Designing a nanobody against a DUF1858 domain-containing protein

The target, a DUF1858 domain-containing protein or one domain of it: MKISKDMTIGEVVRNHPECVEVLFNFGLGCVGCPSAQAETIEEACSVHGMDVNELVEALNKEAK

The starting binder, a 116-residue nanobody: QVQLQESGGGLVQPGGSLRLSCAASGDISKFLSHGWYRQSPGKQRELVATIYSVGITEHVYSVKGRFTISRENAKNAWYLQMNSLKPEDTGVYYCHAMDYALEDSWGQGTQVTVSS

In silico complex, binder last:
Amino acid sequence: MKISKDMTIGEVVRNHPECVEVLFNFGLGCVGCPSAQAETIEEACSVHGMDVNELVEALNKEAK
Amino acid sequence: QVQLQESGGGLVQPGGSLRLSCAASGDISKFLSHGWYRQSPGKQRELVATIYSVGITEHVYSVKGRFTISRENAKNAWYLQMNSLKPEDTGVYYCHAMDYALEDSWGQGTQVTVSS
Repeated sequence: MKISKDMTIGEVVRNHPECVEVLFNFGLGCVGCPSAQAETIEEACSVHGMDVNELVEALNKEAK
Repeated sequence: QVQLQESGGGLVQPGGSLRLSCAASGDISKFLSHGWYRQSPGKQRELVATIYSVGITEHVYSVKGRFTISRENAKNAWYLQMNSLKPEDTGVYYCHAMDYALEDSWGQGTQVTVSS
């Protein structure tokens, strides 16, 4: 597993740019703004009403 | 390092239109986002609109329906169409790009003045 729920959105974008589209498909709209970059995947899912397990699974399926 | 240059600013009457252009010195297709910010006297620079590499756009509430961001990767350029301009839109407009390392590139700014 290359991506865990404890990684921030900023870390995902920097380390796995191929995953950016997955983030948008789940409804995360402002991936480049400072507040979004600082949230963990788990925190972002809580704020935006997304399923953390589904998002992490989708991210790891795309991650290289 | 990409260099960015704005054009298209100027003086316009309320209700008028302007189109801003940002020309980049390099390939813009490898950036996370391209955008426009503005700064009015005595205020902080604020986001106006952003277009992401995946094509999704965002506009701040105050310009929704009046401003439209667009991008032409083949020309290494992006644009801000500004319609129904108001005096409160007055300010210096900066083009902006963010790479996947989340590092910013900025233009030098172009003045937009909306006054009767």

Residues are numbered sequentially along each chain, without an antibody numbering scheme. All structures and binding effects described here were computed, and none was measured.

The site combined a helical surface of the target, including G10, V13, R14, P17, V20, E21, F24 and Q37, with a loop carrying V31 and G32. All three of the nanobody's binding loops (CDRs) reached it. In CDR1, L32 lay against target V20 and V31. In CDR2, Y52, V54 and I56 gathered around target F24. In CDR3, M98 met target G32, Y100 met target P17 and V20, and L102 sat among target G10, V13, R14 and Q37. Each mutant was made from, and compared with, the best design so far, called the template.

1. Adding L32F to the binder was predicted to weaken binding. The CDR1 leucine had rested on target V20 and V31, and with phenylalanine no reliable bound arrangement emerged. Both side chains are hydrophobic, so the larger, stiffer ring may have been hard to accommodate in this background. The starting design remained the template.

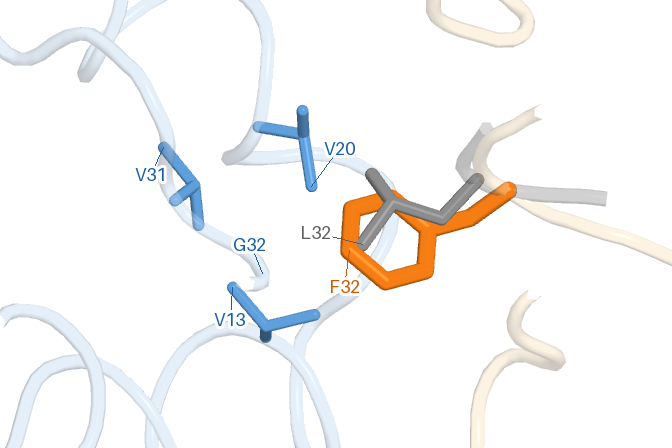
Binder edit L32F beside target V13, V20, V31 and G32, with the old side chain gray, the new one orange and target residues blue. Each close-up shows one of several predicted models, with close polar atoms joined by dashes; only those that persist from model to model count as bonds in the text.

2. The L32F+A101N+L102Y mutant's predicted affinity was higher than the template's. F32 kept the leucine's partners and added target V13, while N101 in CDR3 only grazed target R14, as alanine had. Y102 traded target R14 for G32 and hydrogen-bonded to the backbone of target V31, which a leucine side chain cannot do. Binder Y52 lost its packing against V31. Since L32F alone had hurt, the CDR3 edits probably offset or accommodated it. All three were carried forward.

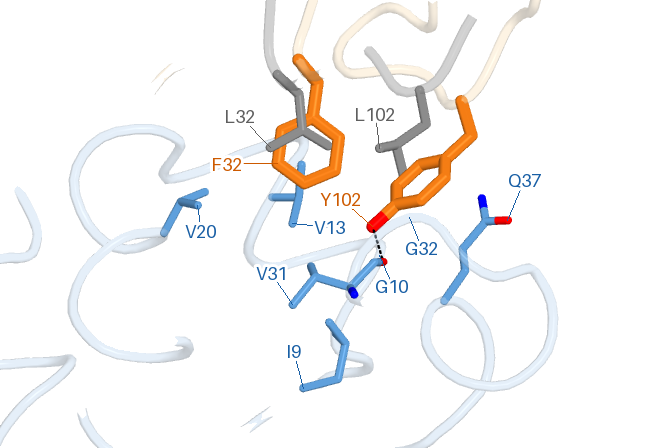
Binder edits L102Y and L32F with target G10, V13, V20, V31, G32 and Q37.

3. The computed effect of I56L+Y102V on binding was strongly detrimental. I56 had touched target F24 and Y102 had bridged the helical surface and the loop, but the mutant could not be placed with confidence. Valine lacks tyrosine's reach and hydroxyl, a plausible cause, although I56L may have contributed.

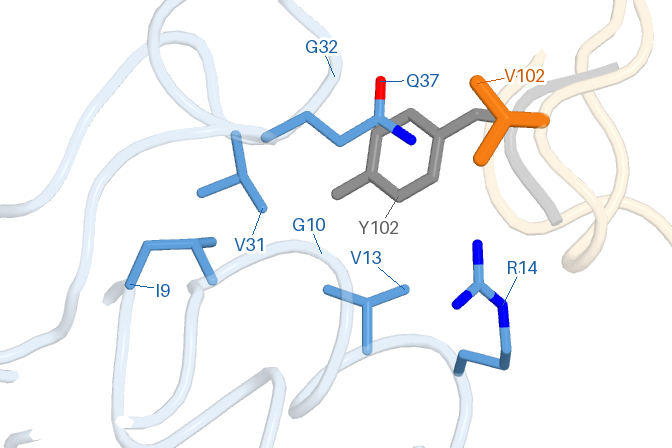
Binder edit Y102V, laid onto the template's pose, near target G10, V13, V31 and Q37.

4. Next came Y102L, whose modelled binding was far weaker than the template's. Restoring leucine removed the ring and the hydrogen bond to target V31, and left no dependable complex. This single edit isolated the value of Y102: leucine had served in the starting design, but was a poor substitute alongside binder F32 and N101.

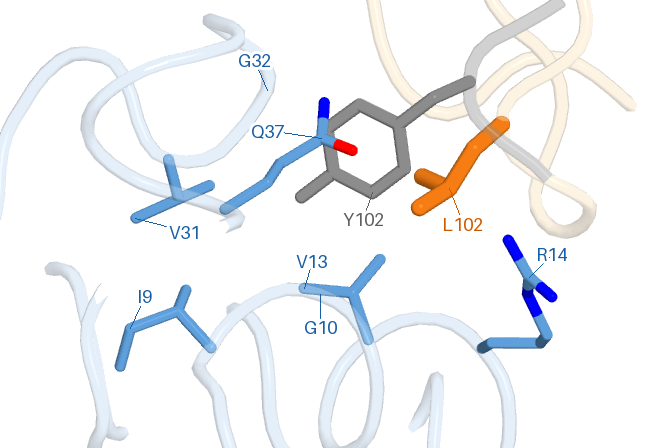
Binder edit Y102L among target G10, V13, R14, V31, G32 and Q37.

5. Introducing Y52I+Y100D was expected to make binding much weaker. Y52 had leaned on target F24 and hydrogen-bonded to the V31 backbone, while Y100 had covered target V13 and P17. No convincing complex remained. Losing two rings and putting a charge beside nonpolar residues could each have been costly, and their shares could not be separated.

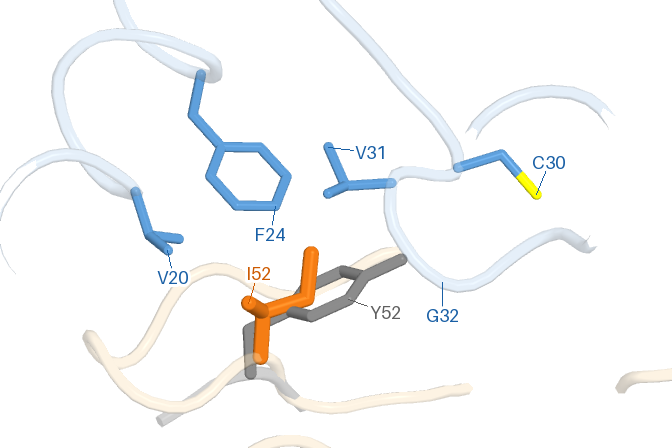
Binder edit Y52I, overlaid on the template's pose, with target V20, F24, C30 and V31.

6. The I56Y mutant's computed affinity was about the same as the template's. Tyrosine preserved the contact with target F24 and added a hydrogen bond to target N25. Such a bond can gain little when it merely replaces bonds to water, which may have applied here. The edit was not kept.

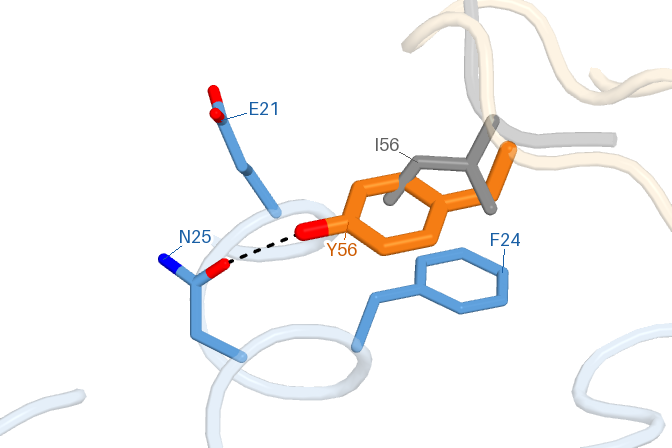
Binder edit I56Y next to target E21, F24 and N25.

7. The predicted effect of I56S+N101T was severely unfavorable, and the binder's position became uncertain. I56 had given target F24 a hydrophobic partner, whereas N101 had scarcely reached target R14. That made the small, polar serine the likelier culprit, though neither edit was tested alone.

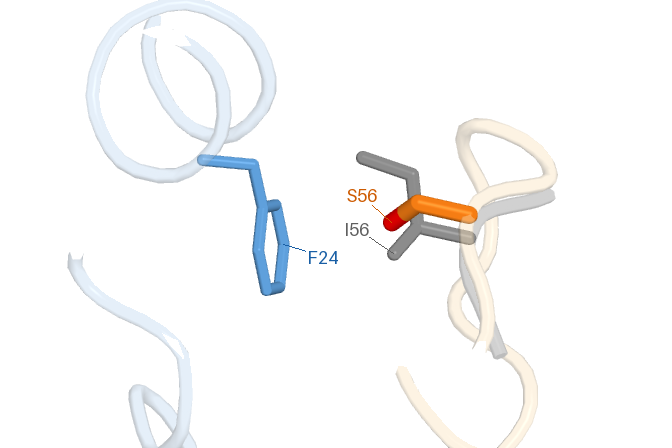
Binder edit I56S beside target F24.

8. For I56V+N101W, modelled binding was stronger than the template's. Valine maintained the hydrophobic contact with target F24, and W101 settled against target R14, where asparagine had made only glancing contact. A broad indole ring suits arginine's long chain and flat charged group, although the gain belonged to the pair of edits. Binder Y102 gained target C33 and lost G10, binder Y100 lost target P17, and binder E58 lost a hydrogen bond to the target C30 backbone. Both edits entered the template.

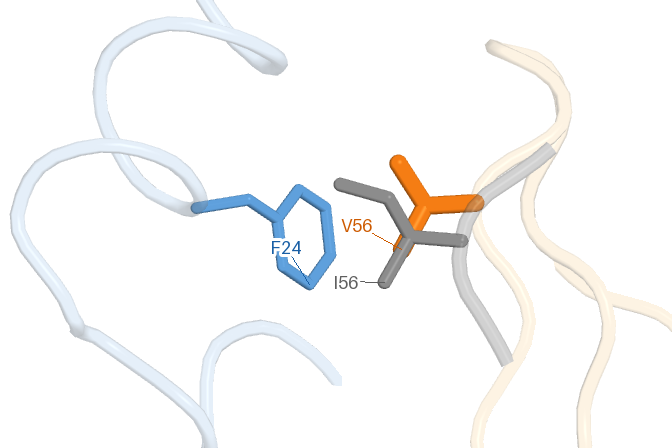
Binder edit I56V beside target F24.

9. Adding M98K was predicted to weaken binding greatly. Methionine had lain over target G32, and the lysine mutant had no well-defined placement. Glycine lets a partner approach the backbone closely, so lysine's charge may have been shielded from water without a countercharge.

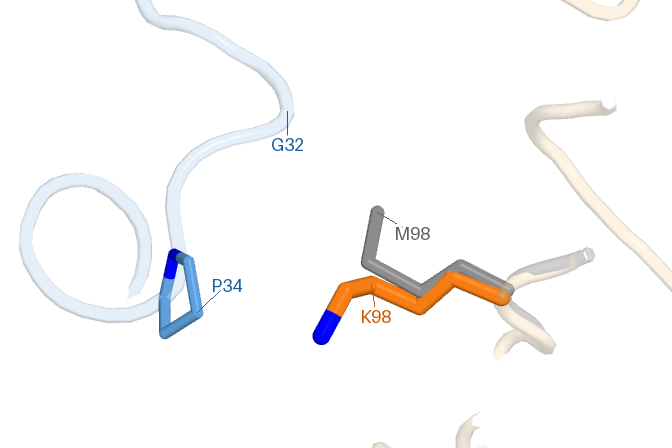
Binder edit M98K, laid onto the template's pose, near target G32 and P34.

10. The Y100F+Y102F mutant's expected affinity was far below the template's, with no trustworthy bound structure. Y100 had touched target V13 and used its own backbone to hydrogen-bond to target R14, which phenylalanine could in principle also do. F102, however, could not reproduce the side-chain bond to target V31. That loss was a reasonable suspect, but either missing hydroxyl could have mattered.

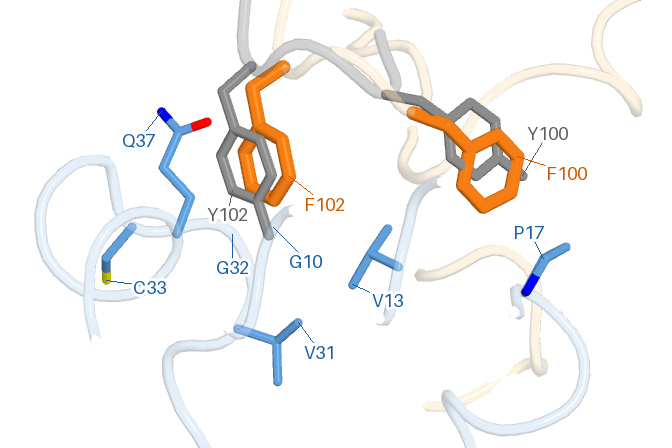
Binder edits Y102F and Y100F with target V13, P17, V31, G32 and Q37.

11. The modelled effect of S33L on binding was favorable. This CDR1 serine had made no consistent target contact, and leucine only brushed target G32. However, binder Y52 gained packing against target V31 and hydrogen bonds to the V31 and G32 backbones, while binder Y102 lost target C33. Leucine may therefore have acted indirectly, by positioning its neighbors. It was carried forward.

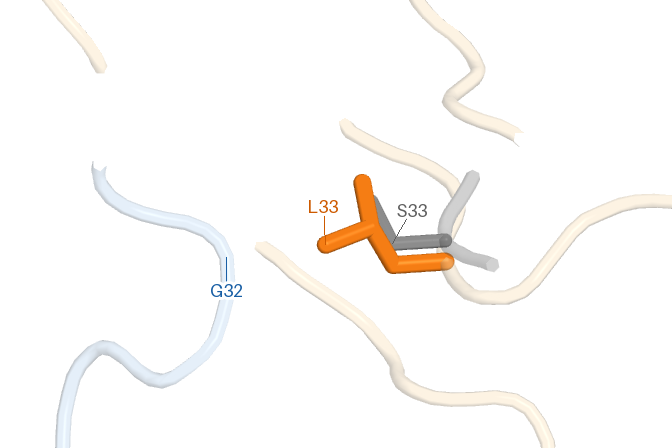
Binder edit S33L near target G32.

12. With E58Y+M98N+Y102N, predicted binding was much weaker than the template's. In that template, E58 hydrogen-bonded to the target C30 backbone, M98 covered target G32, and Y102 bonded to target V31 while touching G10, V13, G32 and Q37. The mutant could not be positioned reliably, perhaps because so much of its hold on the target loop changed at once.

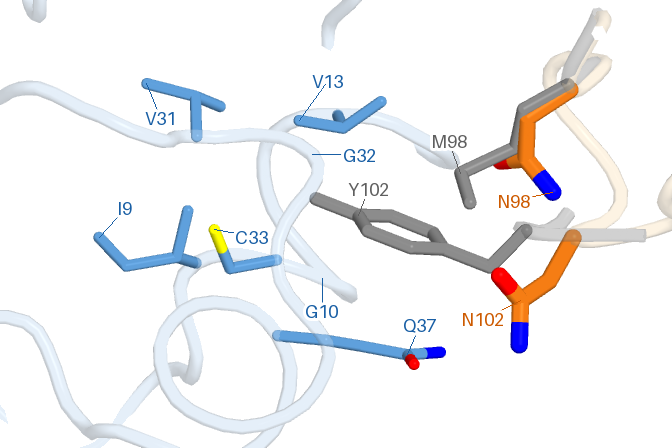
Binder edits Y102N and M98N, overlaid on the template's pose, with target G10, V13, V31, G32 and Q37.

13. Putting H34S into the binder was expected to make binding weaker. Neither side chain at this CDR1 position consistently touched the target, so the contacts did not explain the result. Histidine was retained.

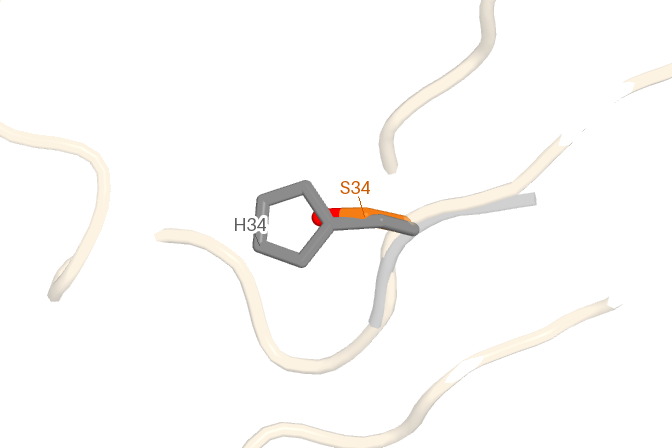
Binder edit H34S, with no target residue close enough to be drawn.

14. Tried again in the newer template, Y102L gave a far lower computed affinity. The tyrosine's packing and its bond to target V31 again gave way to an uncertain complex. Binder L33, V56 and W101 evidently had not made Y102 dispensable.

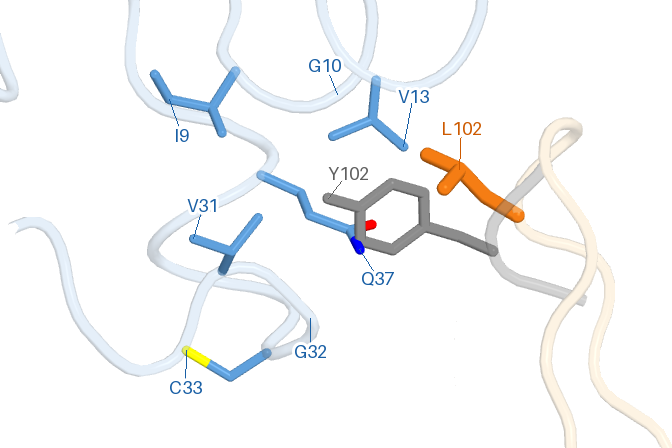
Binder edit Y102L among target G10, V13, V31, G32, C33 and Q37.

15. The predicted effect of repeating M98K, now alongside binder L33, was strongly detrimental. Once more, no credible arrangement survived the replacement of methionine over target G32, supporting the inference that this spot suited an uncharged side chain.

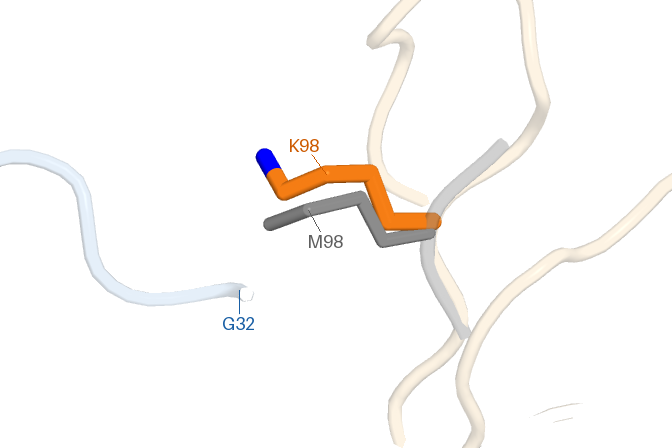
Binder edit M98K, laid onto the template's pose, beside target G32.

16. In the case of V56I+W101N+Y102F, modelled binding was weaker than the template's. I56 still met target F24, but N101 hardly reached target R14. F102 lay among target G10, V13, R14 and Q37, without the G32 contact or the V31 hydrogen bond. A complex could thus be modelled without the hydroxyl at 102, and the decline may have reflected its loss, that of the indole, or both.

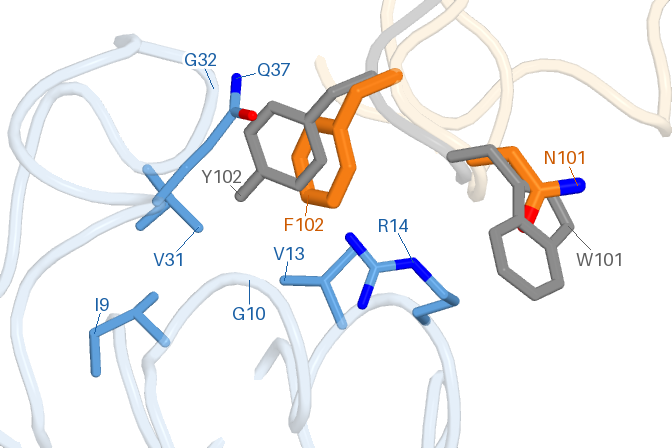
Binder edits Y102F and W101N with target G10, V13, R14, V31 and Q37.

17. Adding V54W was predicted to tighten binding. In the template this CDR2 valine touched target V20 and F24, and tryptophan kept both while extending to E21. Binder F32 gained target G32 and binder Y100 gained target V20, although binder Y52 lost its packing against target V31 and its bonds to the V31 and G32 backbones. Wider coverage of the helix apparently outweighed those losses, and the edit was kept.

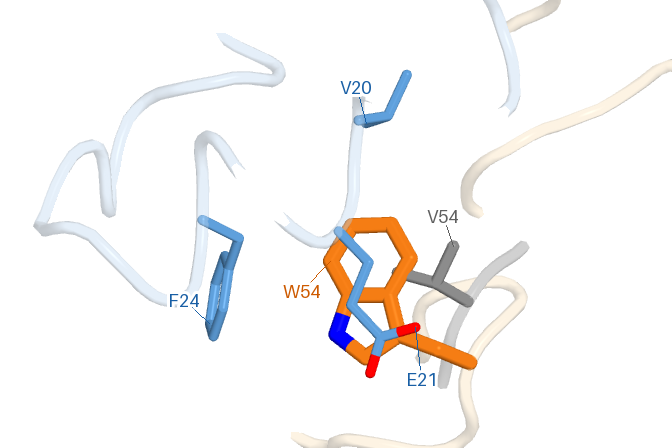
Binder edit V54W against target V20, E21 and F24.

The best design overall carried L32F+S33L+V54W+I56V+A101W+L102Y. Its predicted binding was far better than the starting design's, and its interface was modelled with confidence.

The final sequence: QVQLQESGGGLVQPGGSLRLSCAASGDISKFFLHGWYRQSPGKQRELVATIYSWGVTEHVYSVKGRFTISRENAKNAWYLQMNSLKPEDTGVYYCHAMDYWYEDSWGQGTQVTVSS

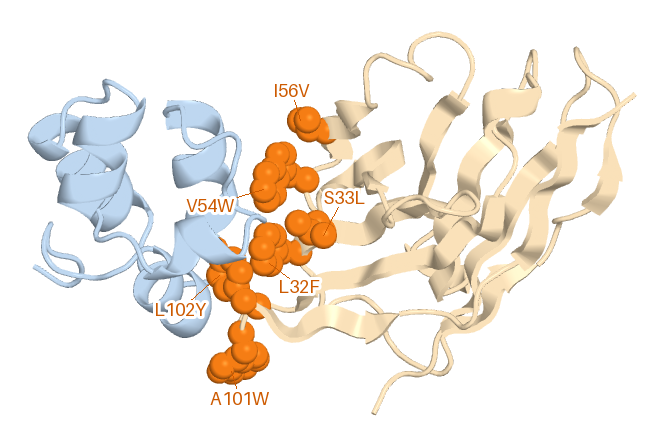
The whole final complex, with the target pale blue, the binder pale orange and side chains that differ from the start as orange spheres.

For this target, the predictions favored aromatic coverage of the helical surface together with a hydrogen bond to the loop backbone. The clearest preference was tyrosine at binder position 102, which touched target V13, G32 and Q37 and bonded to V31. Binder W54 covered target V20, E21 and F24, with binder Y52 and V56 also meeting F24; isoleucine and tyrosine were tolerated at 56 too. Binder F32 and Y100 shared the nonpolar patch around target V13 and V20, although F32 appeared in improved designs only alongside Y102. Binder W101 lay against target R14, and binder M98 gave target G32 an uncharged partner. Binder L33 and H34 were preferred to serine despite little or no direct contact.

The predictions most clearly disfavored lysine at 98 and a return to leucine at 102. On the less certain evidence of combined edits, they also argued against small polar residues at 56, 98, 100 or 102, and against removing the hydroxyls of Y100 and Y102 together.